Interviewer: The target is signal peptidase I from Archaea, possibly just one domain of it.
Target sequence: MEVLKGNFNEGNEKHRGWIIGHFIDEKSPFHSKDFEIKWGRYKKGDSKISIGKNLKSETLTIMIHGRLKIIFPEYKKTFILDKEGDYLFFPKNISHSWVAEEDCMIIGIRWPSIPNDQKIV
Starting binder, an antibody Fv with each chain numbered sequentially: VH: EVQLVESGGGLVQPGGSLRLSCAASGFTFSNYWMSWVRQAPGKGLEWVANILPNGRFTYYLDSLKGRFTISRDNAKNSLYLQMNSLRAEDTAVYYCARQSRGVMGELDPWGQGTLVTVSS VL: DIQMTQSPSSLSASVGDRVTITCRASQGIYDYLAWYQQKPGKAPKLLLYAASSLQSGVPSRFSGSGSGTDFTLTISSLQPEDFATYYCQQYDDFDSTFGQGTKVEIK

Modelled complex:
Amino acid sequence: MEVLKGNFNEGNEKHRGWIIGHFIDEKSPFHSKDFEIKWGRYKKGDSKISIGKNLKSETLTIMIHGRLKIIFPEYKKTFILDKEGDYLFFPKNISHSWVAEEDCMIIGIRWPSIPNDQKIV
Amino acid sequence: EVQLVESGGGLVQPGGSLRLSCAASGFTFSNYWMSWVRQAPGKGLEWVANILPNGRFTYYLDSLKGRFTISRDNAKNSLYLQMNSLRAEDTAVYYCARQSRGVMGELDPWGQGTLVTVSS
Amino acid sequence: DIQMTQSPSSLSASVGDRVTITCRASQGIYDYLAWYQQKPGKAPKLLLYAASSLQSGVPSRFSGSGSGTDFTLTISSLQPEDFATYYCQQYDDFDSTFGQGTKVEIK
């Protein structure tokens, strides 16, 4: 039987909320080089302290509930995701950071899933 | 106890230069955006500059861009403001302030300020 | 730049009075607004952030409201130590700005 059932609120700390991608065991159905997915649960005040960028991958962030502020220092722009279904897409090689202004649930997607693609700026 | 202590203020002639320092203690300095805010005698507060935790992104009040440079040394827990081509209107108390952790935000705490006087 | 306009520029009040100060942004700033108190010769002190969140150690007689462009600081029962100048600050933009201040004086 290849059908799996589970709950991503359990046991996903190993990859800091990333549940699908190249970093998952190759024998797992959740291993992929085509994309990676994050099950992102944040508490109010959680933030990405360092500024980072993805060298080759593109990013889509989808808001489920809460309030997330995404910051683009190079362009002096911020975006707020605070309604169910709000999304933010950004291309490769763009410096960014974020802060959870409320308890949040988001889904993050990056493609492709590449080892060592993240750079701290 | 979180503390910010400014130094380096004083009397300087127009066209001169001055470097302000802010010594930080009681928190993980490298995690925070930092700001300089100034107040001319009898006037309100005016934001001067921001710097991100890693020191590589800086932002300035437009009228000061090119004359003032904010920088930080995270190993020394220190924030700096280099002020060049000083003018009489730059006379103010200069405050160092901590922003919210890793994001633009409110300012808490503030230092006690250091007076810069630009006069002939 | 986002302009912040405070009203009134000054007011006179007695101990025990309810005091209201307003701040208007030239564009929507969500709730990215802070209020500060400053006494002569002293650094500003944070009172409220996120428009209505009370900073730790600030008395509950201080409260804030508003979102978007219109914000209010209220002191429900003025105390002797509350005679000071009050500033609002927007932090929606990378280039933060302050209101011009409201001086609260003893009547």

Designer: Every structure here is a computer model, and every binding outcome is a prediction computed from those models, not a measurement.

Interviewer: Round 1 makes two substitutions in the second heavy-chain loop, CDR-H2: VH Phe57Leu/Tyr59Phe. Tell me whether they affect how the binder binds the target.

Designer: They are predicted to: binding weakens by a wide margin, and the starting design stays the running best. VH Phe57 had rested against the target's Ile51, Pro73, Glu74 and Val121. VH Tyr59 had used its side chain to hydrogen-bond to the backbone of Pro73 while lying against Lys76. The new model is too uncertain to place either replacement. Phenylalanine lacks the hydroxyl that tyrosine needs for that bond, which may contribute, but the pair can't be separated.

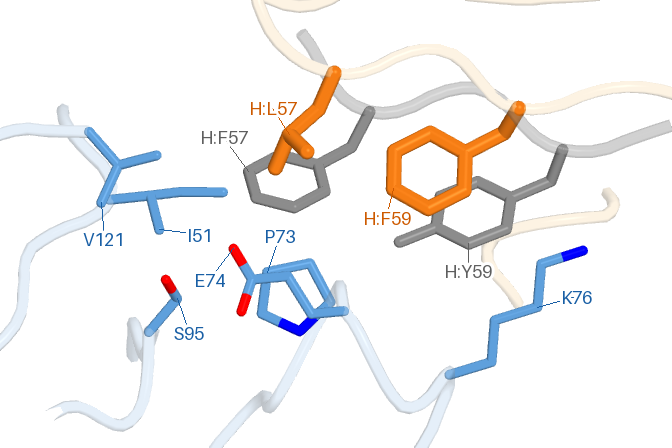
Close-up of VH Phe57Leu/Tyr59Phe, with the old side chains gray, the new ones orange and the target's residues, including Ile51, Pro73, Lys76 and Val121, blue. Each close-up shows one of several predicted models, with close polar atoms joined by dashes; the text counts only contacts that most of the models share.

Interviewer: Round 2 joins the third loops of both chains: VH Gly102Ser with VL Tyr91Trp. Is this variant predicted to be an improvement on the running best?

Designer: No, the two are predicted to be roughly equal, so the running best is unchanged. VH Gly102 had no steady contact with the target, and neither does the serine. VL Tyr91 only grazed the target's Lys69, and the tryptophan loses even that. Little was at stake at either position, which probably explains the flat result.

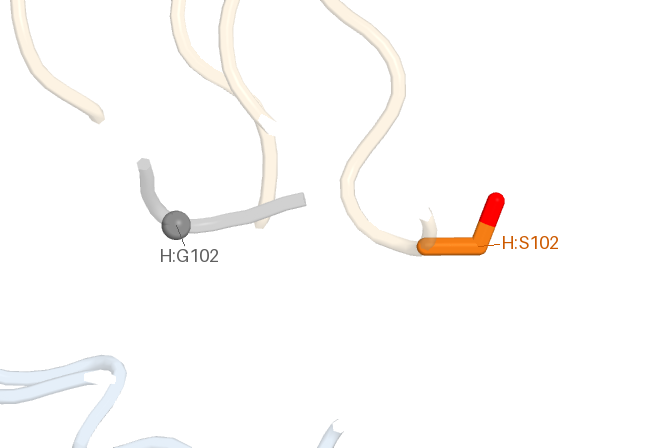
Close-up of VH Gly102Ser, with the old binder laid onto the new pose and no target residue close enough to be drawn.

Interviewer: Round 3 is a single substitution in CDR-L3, VL Asp95Gly. Does the variant lose affinity for the target?

Designer: Yes, predicted affinity is lost, and heavily. The running best stays put. VL Asp95 had formed a salt bridge with the target's Lys76. Glycine has no side chain and so no charge to offer that lysine, which likely matters here. The model no longer settles on a dependable arrangement at this position.

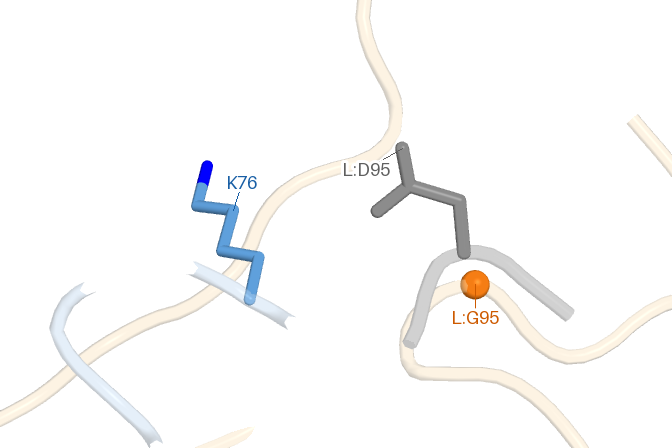
Close-up of VL Asp95Gly beside the target's Lys76.

Interviewer: Round 4 changes both chains: VH Phe57Gln/Arg101Leu/Val103Met with VL Phe94Ile. Determine whether binding rises.

Designer: No, predicted binding falls steeply, and the design is dropped. Before, VH Phe57 covered the target's Ile51, Pro73, Glu74 and Val121, and VL Phe94 lay across Ile71, Pro73, Lys76, Lys77 and Thr78. VH Val103 touched Ile71, while VH Arg101 merely brushed Ser47 and Ile49. None of the replacements can be placed reliably. Two aromatic side chains disappear at once, a plausible cause, though the predictions don't say which substitution does the harm.

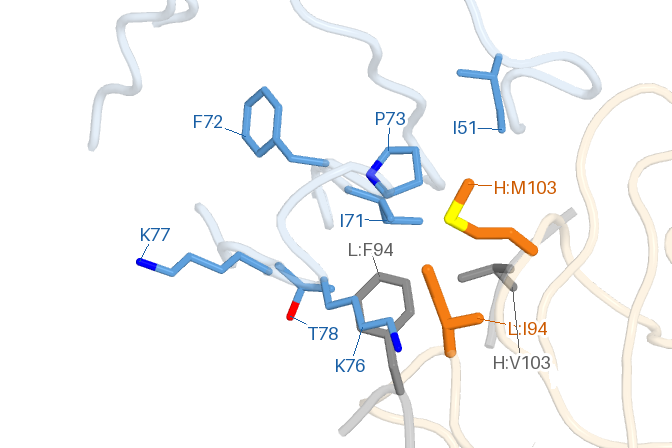
Close-up of VL Phe94Ile and VH Val103Met, with target residues including Ile71, Pro73, Lys76 and Thr78.

Interviewer: Round 5 returns to CDR-H3 with VH Val103Thr alone. Tell me whether it affects how the binder binds the target.

Designer: It is predicted to: binding improves, and this becomes the running best. Valine had sat against the target's Ile71. Threonine instead hydrogen-bonds to Lys69 and rests against Val99. Elsewhere, VL Tyr32 gives up its contact with Lys69. Threonine is about valine's size but carries a hydroxyl, so the likely gain is a polar bond at little cost in bulk.

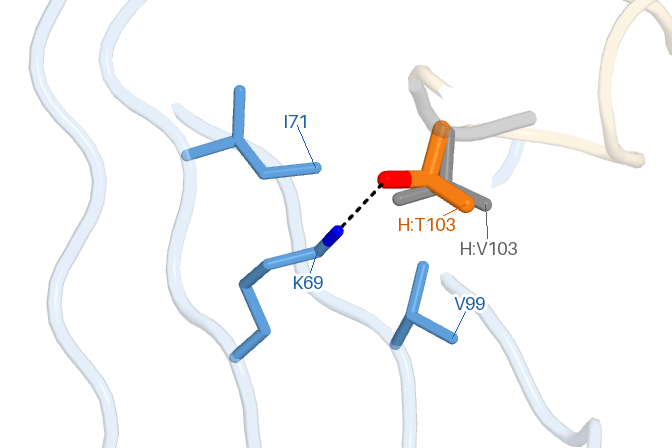
Close-up of VH Val103Thr, with the target's Lys69, Ile71 and Val99.

Interviewer: Round 6 builds on that threonine with VH Trp33Arg/Leu52Pro/Phe57Leu and VL Tyr32Phe. Is this variant predicted to be an improvement on the running best?

Designer: No, it is predicted to be a large step backward, so the threonine design stands. VH Trp33, in CDR-H1, had rested on the target's Ile71, and VH Leu52 on Ile51 and Pro73. VH Phe57 held its usual patch. VL Tyr32, in CDR-L1, hydrogen-bonded to Arg67 and Glu101 and lay against Ile80 and Glu101. No replacement has a trustworthy position in the model. Phenylalanine at VL 32 cannot make tyrosine's hydroxyl bonds, but with so much altered, that is only one possible factor.

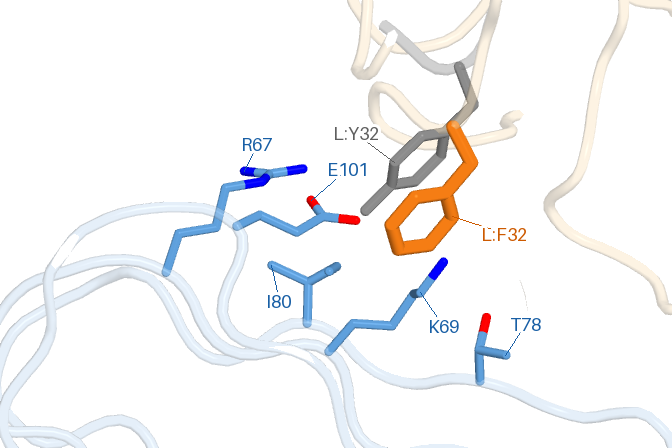
Close-up of VL Tyr32Phe, with target residues including Arg67, Ile80 and Glu101.

Interviewer: Round 7 tries VH Ser30Gln/Phe57Leu/Arg101His with VL Tyr32Ser. Does the variant lose affinity for the target?

Designer: Yes, a large loss of affinity is predicted, and the running best is kept. This time the model shows where things go. VH Leu57 reaches the target's Pro73 and Glu74 but no longer Ile51 or Val121. VH His101 trades Ile49 for Ser47. VL Ser32 only skims Lys69 and Glu101, without tyrosine's hydrogen bonds. VH Gln30, like the serine before it, finds no steady partner. The whole binder shifts, and VH Thr103 loses its bond to Lys69. Smaller side chains at VH 57 and VL 32 may leave too little held in place, though the blame can't be divided.

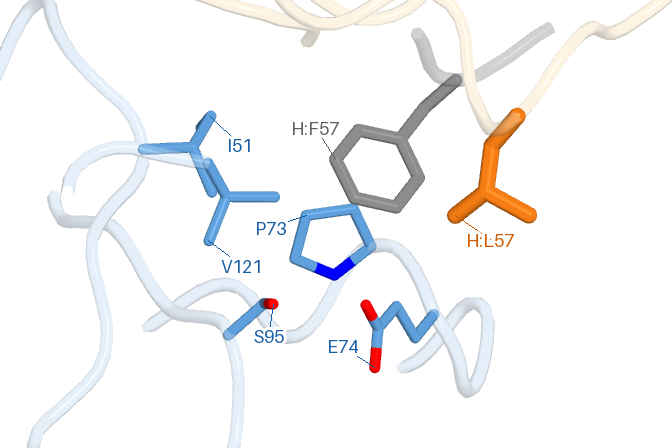
Close-up of VH Phe57Leu, with target residues including Ile51, Pro73, Glu74 and Val121.

Interviewer: Round 8 stays in the light chain: VL Tyr32His/Asp95Glu. Determine whether binding rises.

Designer: Yes, predicted binding rises, and this is the new running best. VL His32 keeps a hydrogen bond to the target's Glu101 and rests against it, but gives up Arg67 and Ile80. VL Glu95 preserves the salt bridge with Lys76 and now lies along that lysine too. Glutamate has aspartate's charge on a longer side chain, which probably suits Lys76. There are blemishes: VH Lys65 now sits near Lys76, and VL Asp31 near Glu101, each pairing like charges. The two substitutions were never separated, so they share the credit.

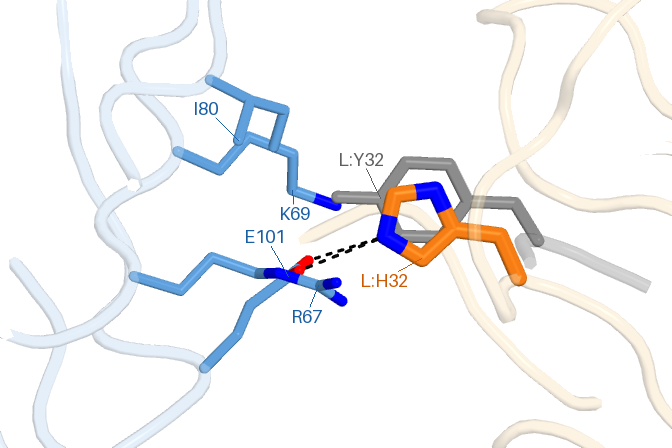
Close-up of VL Tyr32His, with the target's Arg67, Lys69, Ile80 and Glu101.

Interviewer: Round 9 isolates a familiar CDR-H2 position with VH Phe57Ile. Tell me whether it affects how the binder binds the target.

Designer: It is predicted to: binding weakens, plainly though not drastically, and the running best holds. Isoleucine still meets the target's Pro73 and Glu74 but loses Ile51 and Val121. The neighbouring VH Arg56 also lets go of Val121. The like-charge approach of VH Lys65 to Lys76 disappears, yet that relief isn't enough. Isoleucine is greasy but smaller than phenylalanine, and probably can't span the same patch.

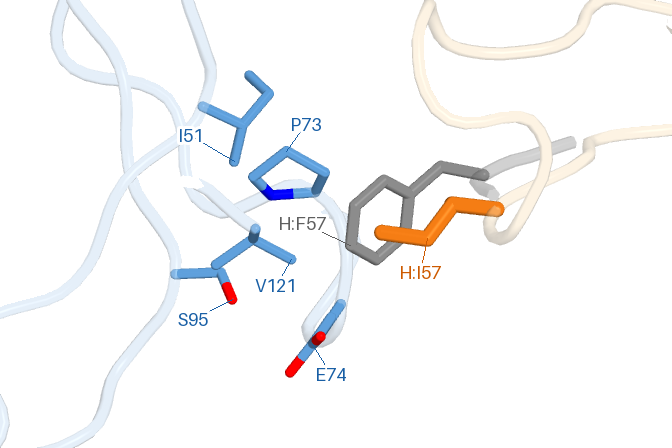
Close-up of VH Phe57Ile, with target residues including Ile51, Pro73, Glu74 and Val121.

Interviewer: Round 10 does something similar in CDR-L3, VL Phe94Leu on its own. Is this variant predicted to be an improvement on the running best?

Designer: No, it is predicted to be a step backward, and it is not carried forward. Phenylalanine had lain across the target's Ile71, Pro73, Lys76, Lys77 and Thr78; leucine keeps only Lys76. VH Met104 picks up Ile71, but VH Thr103 loses its hydrogen bond to Lys69. The likeliest reason is lost aromatic surface, since leucine is hydrophobic too.

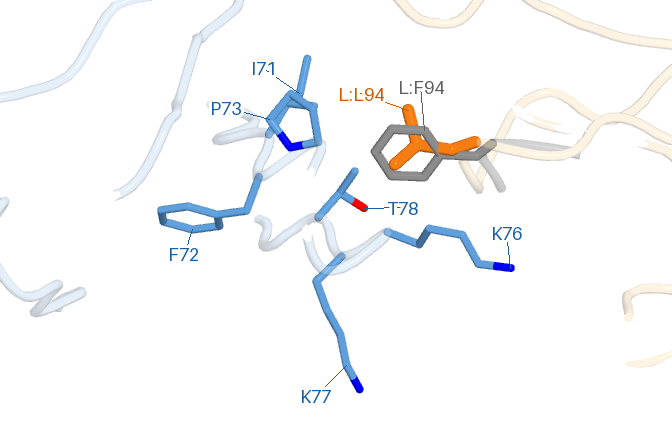
Close-up of VL Phe94Leu, with target residues including Ile71, Pro73, Lys76 and Thr78.

Interviewer: Round 11 groups VH Leu52Val/Pro53Thr/Asn54Ser with VL Ser96Phe. Does the variant lose affinity for the target?

Designer: No, it is predicted to gain affinity, and it becomes the running best. VH Val52 keeps the target's Ile51 but drops Pro73. VH Thr53 just touches Ile49, where proline had no steady contact. VH Ser54 preserves asparagine's side-chain hydrogen bond to the backbone of Val121. VL Phe96, like the serine it replaces, has no steady contact. Around them, VH Phe57 adds Ser95, VH Tyr59 adds Pro73, and the backbone of VH Arg101 hydrogen-bonds to Ser47, while VH Thr103 loses its bond to Lys69. The contacts don't reveal which substitution brings the gain.

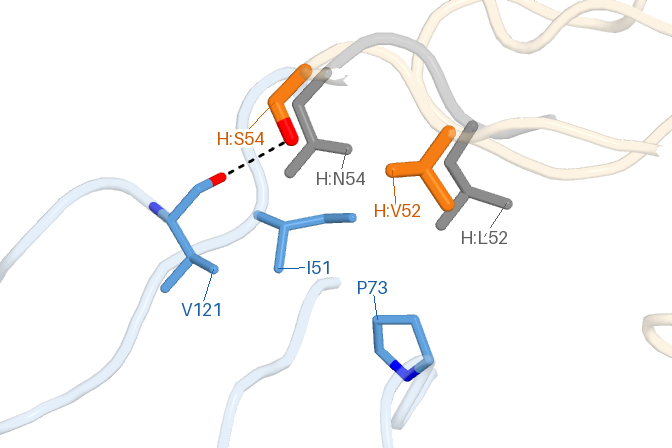
Close-up of VH Leu52Val and VH Asn54Ser, with the target's Ile51, Pro73 and Val121.

Interviewer: Round 12 puts larger side chains at several positions: VH Ser54Arg/Gly102Asn/Thr103Val with VL Phe94Trp. Determine whether binding rises.

Designer: No, predicted binding falls, and the running best remains. Yet the new residues look busy. VH Arg54 keeps the bond to Val121's backbone and leans on Ile120 and Val121. VH Asn102 hydrogen-bonds to Ser47, and VH Val103 stays against Val99. VL Trp94 covers most of phenylalanine's patch and hydrogen-bonds to Thr78 and the backbone of Lys76. Against that, VH Tyr59 loses its contact with Pro73, and VH Arg101 loses both Ile49 and its backbone bond to Ser47. The contacts don't clearly explain the drop.

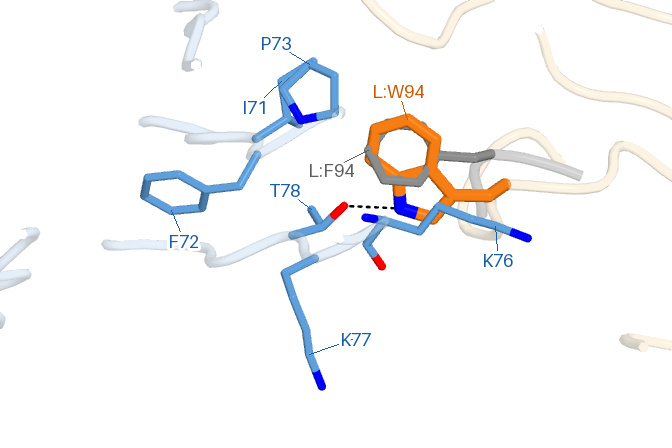
Close-up of VL Phe94Trp, with target residues including Ile71, Pro73, Lys76 and Thr78.

Interviewer: Round 13 pairs VH Gly102Gln with VL Phe94Asp, placing an acid near the target's lysines. Tell me whether that affects how the binder binds the target.

Designer: It is predicted to: binding weakens severely, and the design is set aside. VL Asp94 merely brushes the target's Ile71 and Thr78, leaving Pro73, Lys76 and Lys77. VH Gln102 has no steady contact, where glycine had light ones. VH Tyr59 also loses its hydrogen bond to Pro73's backbone, and new backbone bonds from VH Thr58 to Lys76 and VH Thr103 to Lys69 don't compensate. A small charged side chain is a poor stand-in for a broad aromatic one, a likely factor, though glutamine came along with it.

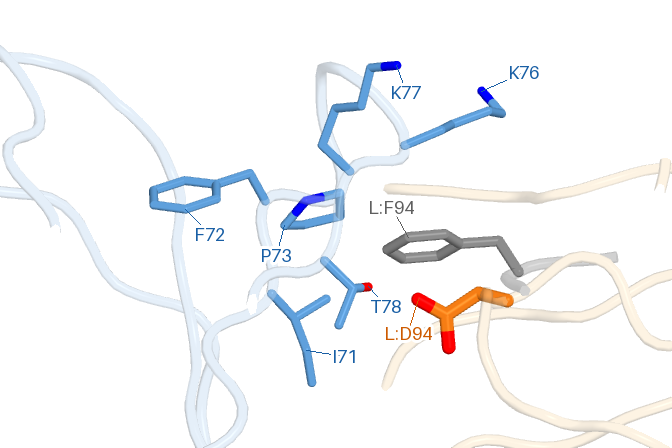
Close-up of VL Phe94Asp, with target residues including Ile71, Pro73, Lys76 and Lys77.

Interviewer: Round 14 trims two light-chain residues, VL Tyr30Val/Asp92Gly. Is this variant predicted to be an improvement on the running best?

Designer: No, roughly equal by prediction, so the running best stays. VL Tyr30 had rested against the target's Arg67 and Ile80; valine keeps Ile80. VL Asp92 had only a light touch on Thr78, and glycine has the same. The surviving contact with Ile80 may be what counts at VL 30.

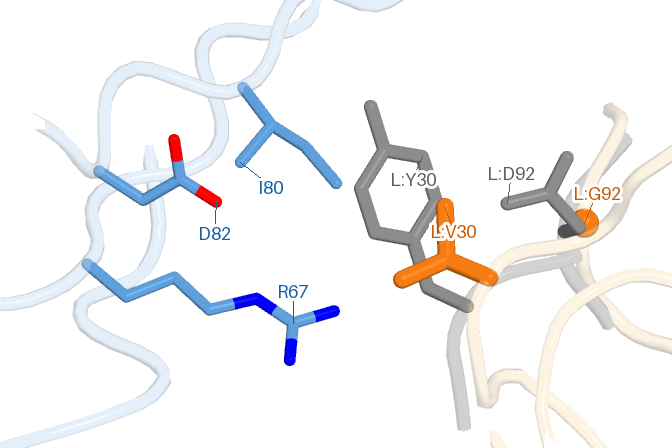
Close-up of VL Tyr30Val/Asp92Gly, with the target's Arg67, Ile80 and Asp82.

Interviewer: Round 15 is all heavy chain: VH Asn31Gly/Phe57Leu/Arg101Tyr/Met104Val. Does the variant lose affinity for the target?

Designer: Yes, a heavy loss is predicted, and nothing is carried forward. VH Leu57 holds the target's Pro73 and Glu74 but misses Ile51, Ser95 and Val121. VH Gly31 scarcely reaches Ile49, and VH Val104 swaps a contact with Thr78 for a faint one with Lys69. VH Tyr101 keeps arginine's contacts. Trimming several side chains together probably thins the interface, but no single one can be held responsible.

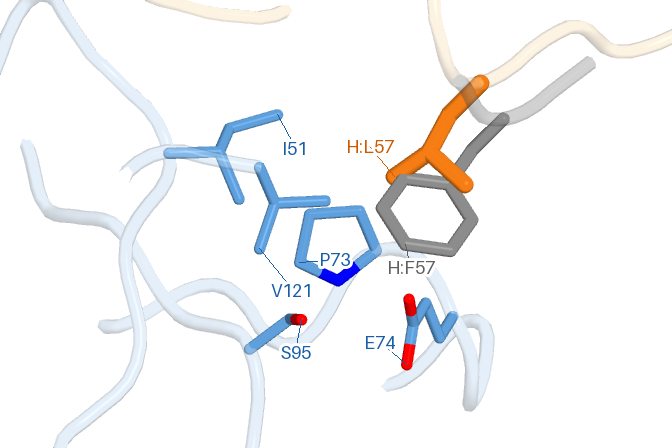
Close-up of VH Phe57Leu on the later running best, with target residues including Ile51, Pro73, Ser95 and Val121.

Interviewer: Round 16 is VH Ser54Gly alone. Determine whether binding rises.

Designer: No, predicted binding stays flat, and the serine design is retained. Glycine has no side chain, so the hydrogen bond to the backbone of the target's Val121 goes. VH Met104 gains a contact with Ile71, which may offset it. Either way, the serine's bond seems to contribute little to predicted binding.

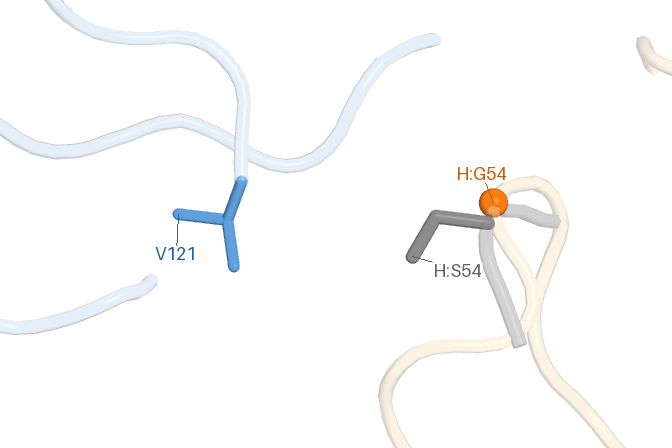
Close-up of VH Ser54Gly beside the target's Val121.

Interviewer: Round 17 is VH Tyr59Arg. Tell me whether it affects how the binder binds the target.

Designer: It is predicted to: binding weakens greatly, and the running best survives. Tyrosine had hydrogen-bonded to the backbone of the target's Pro73 and rested on Pro73 and Lys76. Arginine still lies against Lys76, but now sets positive charge beside positive charge, and Pro73 is lost. The salt bridge between VL Glu95 and Lys76 breaks as well. Repulsion at Lys76 is the likely problem.

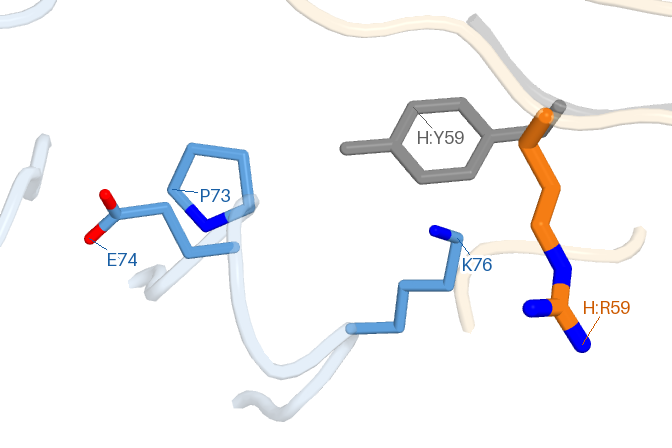
Close-up of VH Tyr59Arg, with the target's Pro73, Glu74 and Lys76.

Interviewer: So which design is the overall best?

Designer: The one from round 11, predicted to bind far better than the starting design. It carries VH Leu52Val/Pro53Thr/Asn54Ser/Val103Thr and VL Tyr32His/Asp95Glu/Ser96Phe.
Final design: VH: EVQLVESGGGLVQPGGSLRLSCAASGFTFSNYWMSWVRQAPGKGLEWVANIVTSGRFTYYLDSLKGRFTISRDNAKNSLYLQMNSLRAEDTAVYYCARQSRGTMGELDPWGQGTLVTVSS VL: DIQMTQSPSSLSASVGDRVTITCRASQGIYDHLAWYQQKPGKAPKLLLYAASSLQSGVPSRFSGSGSGTDFTLTISSLQPEDFATYYCQQYDDFEFTFGQGTKVEIK

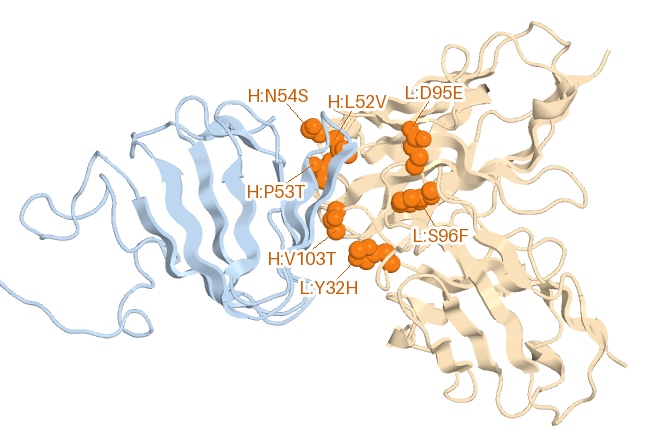
The whole final complex, with the target pale blue, the binder pale orange and the side chains that differ from the start shown as orange spheres.

Interviewer: What does this target want from a binder?

Designer: The predictions favor broad aromatic side chains at VH 57 and VL 94. Phenylalanine leads at both: isoleucine alone at VH 57 and leucine alone at VL 94 each weaken predicted binding, and the other replacements there appear only in losing groups. Even tryptophan at VL 94 does, so more bulk isn't a safe bet.

VH 59 favors tyrosine, which reaches Pro73's backbone and lies on Lys76. Avoid a positive charge there. VL 95 wants an acid to pair with Lys76. Glycine fails badly, while glutamate does well, though it arrived together with histidine at VL 32. That histidine suits Glu101, but its own share is unproven.

At VH 103, threonine alone beats valine in the starting design. VH 54 is forgiving, since glycine matches serine. VH 102, VL 30, VL 91 and VL 92 also tolerate some modest changes, though those were tested in pairs.

Above all, don't judge a design by how busy its interface looks: round 12 gains several contacts and is still predicted to bind less well.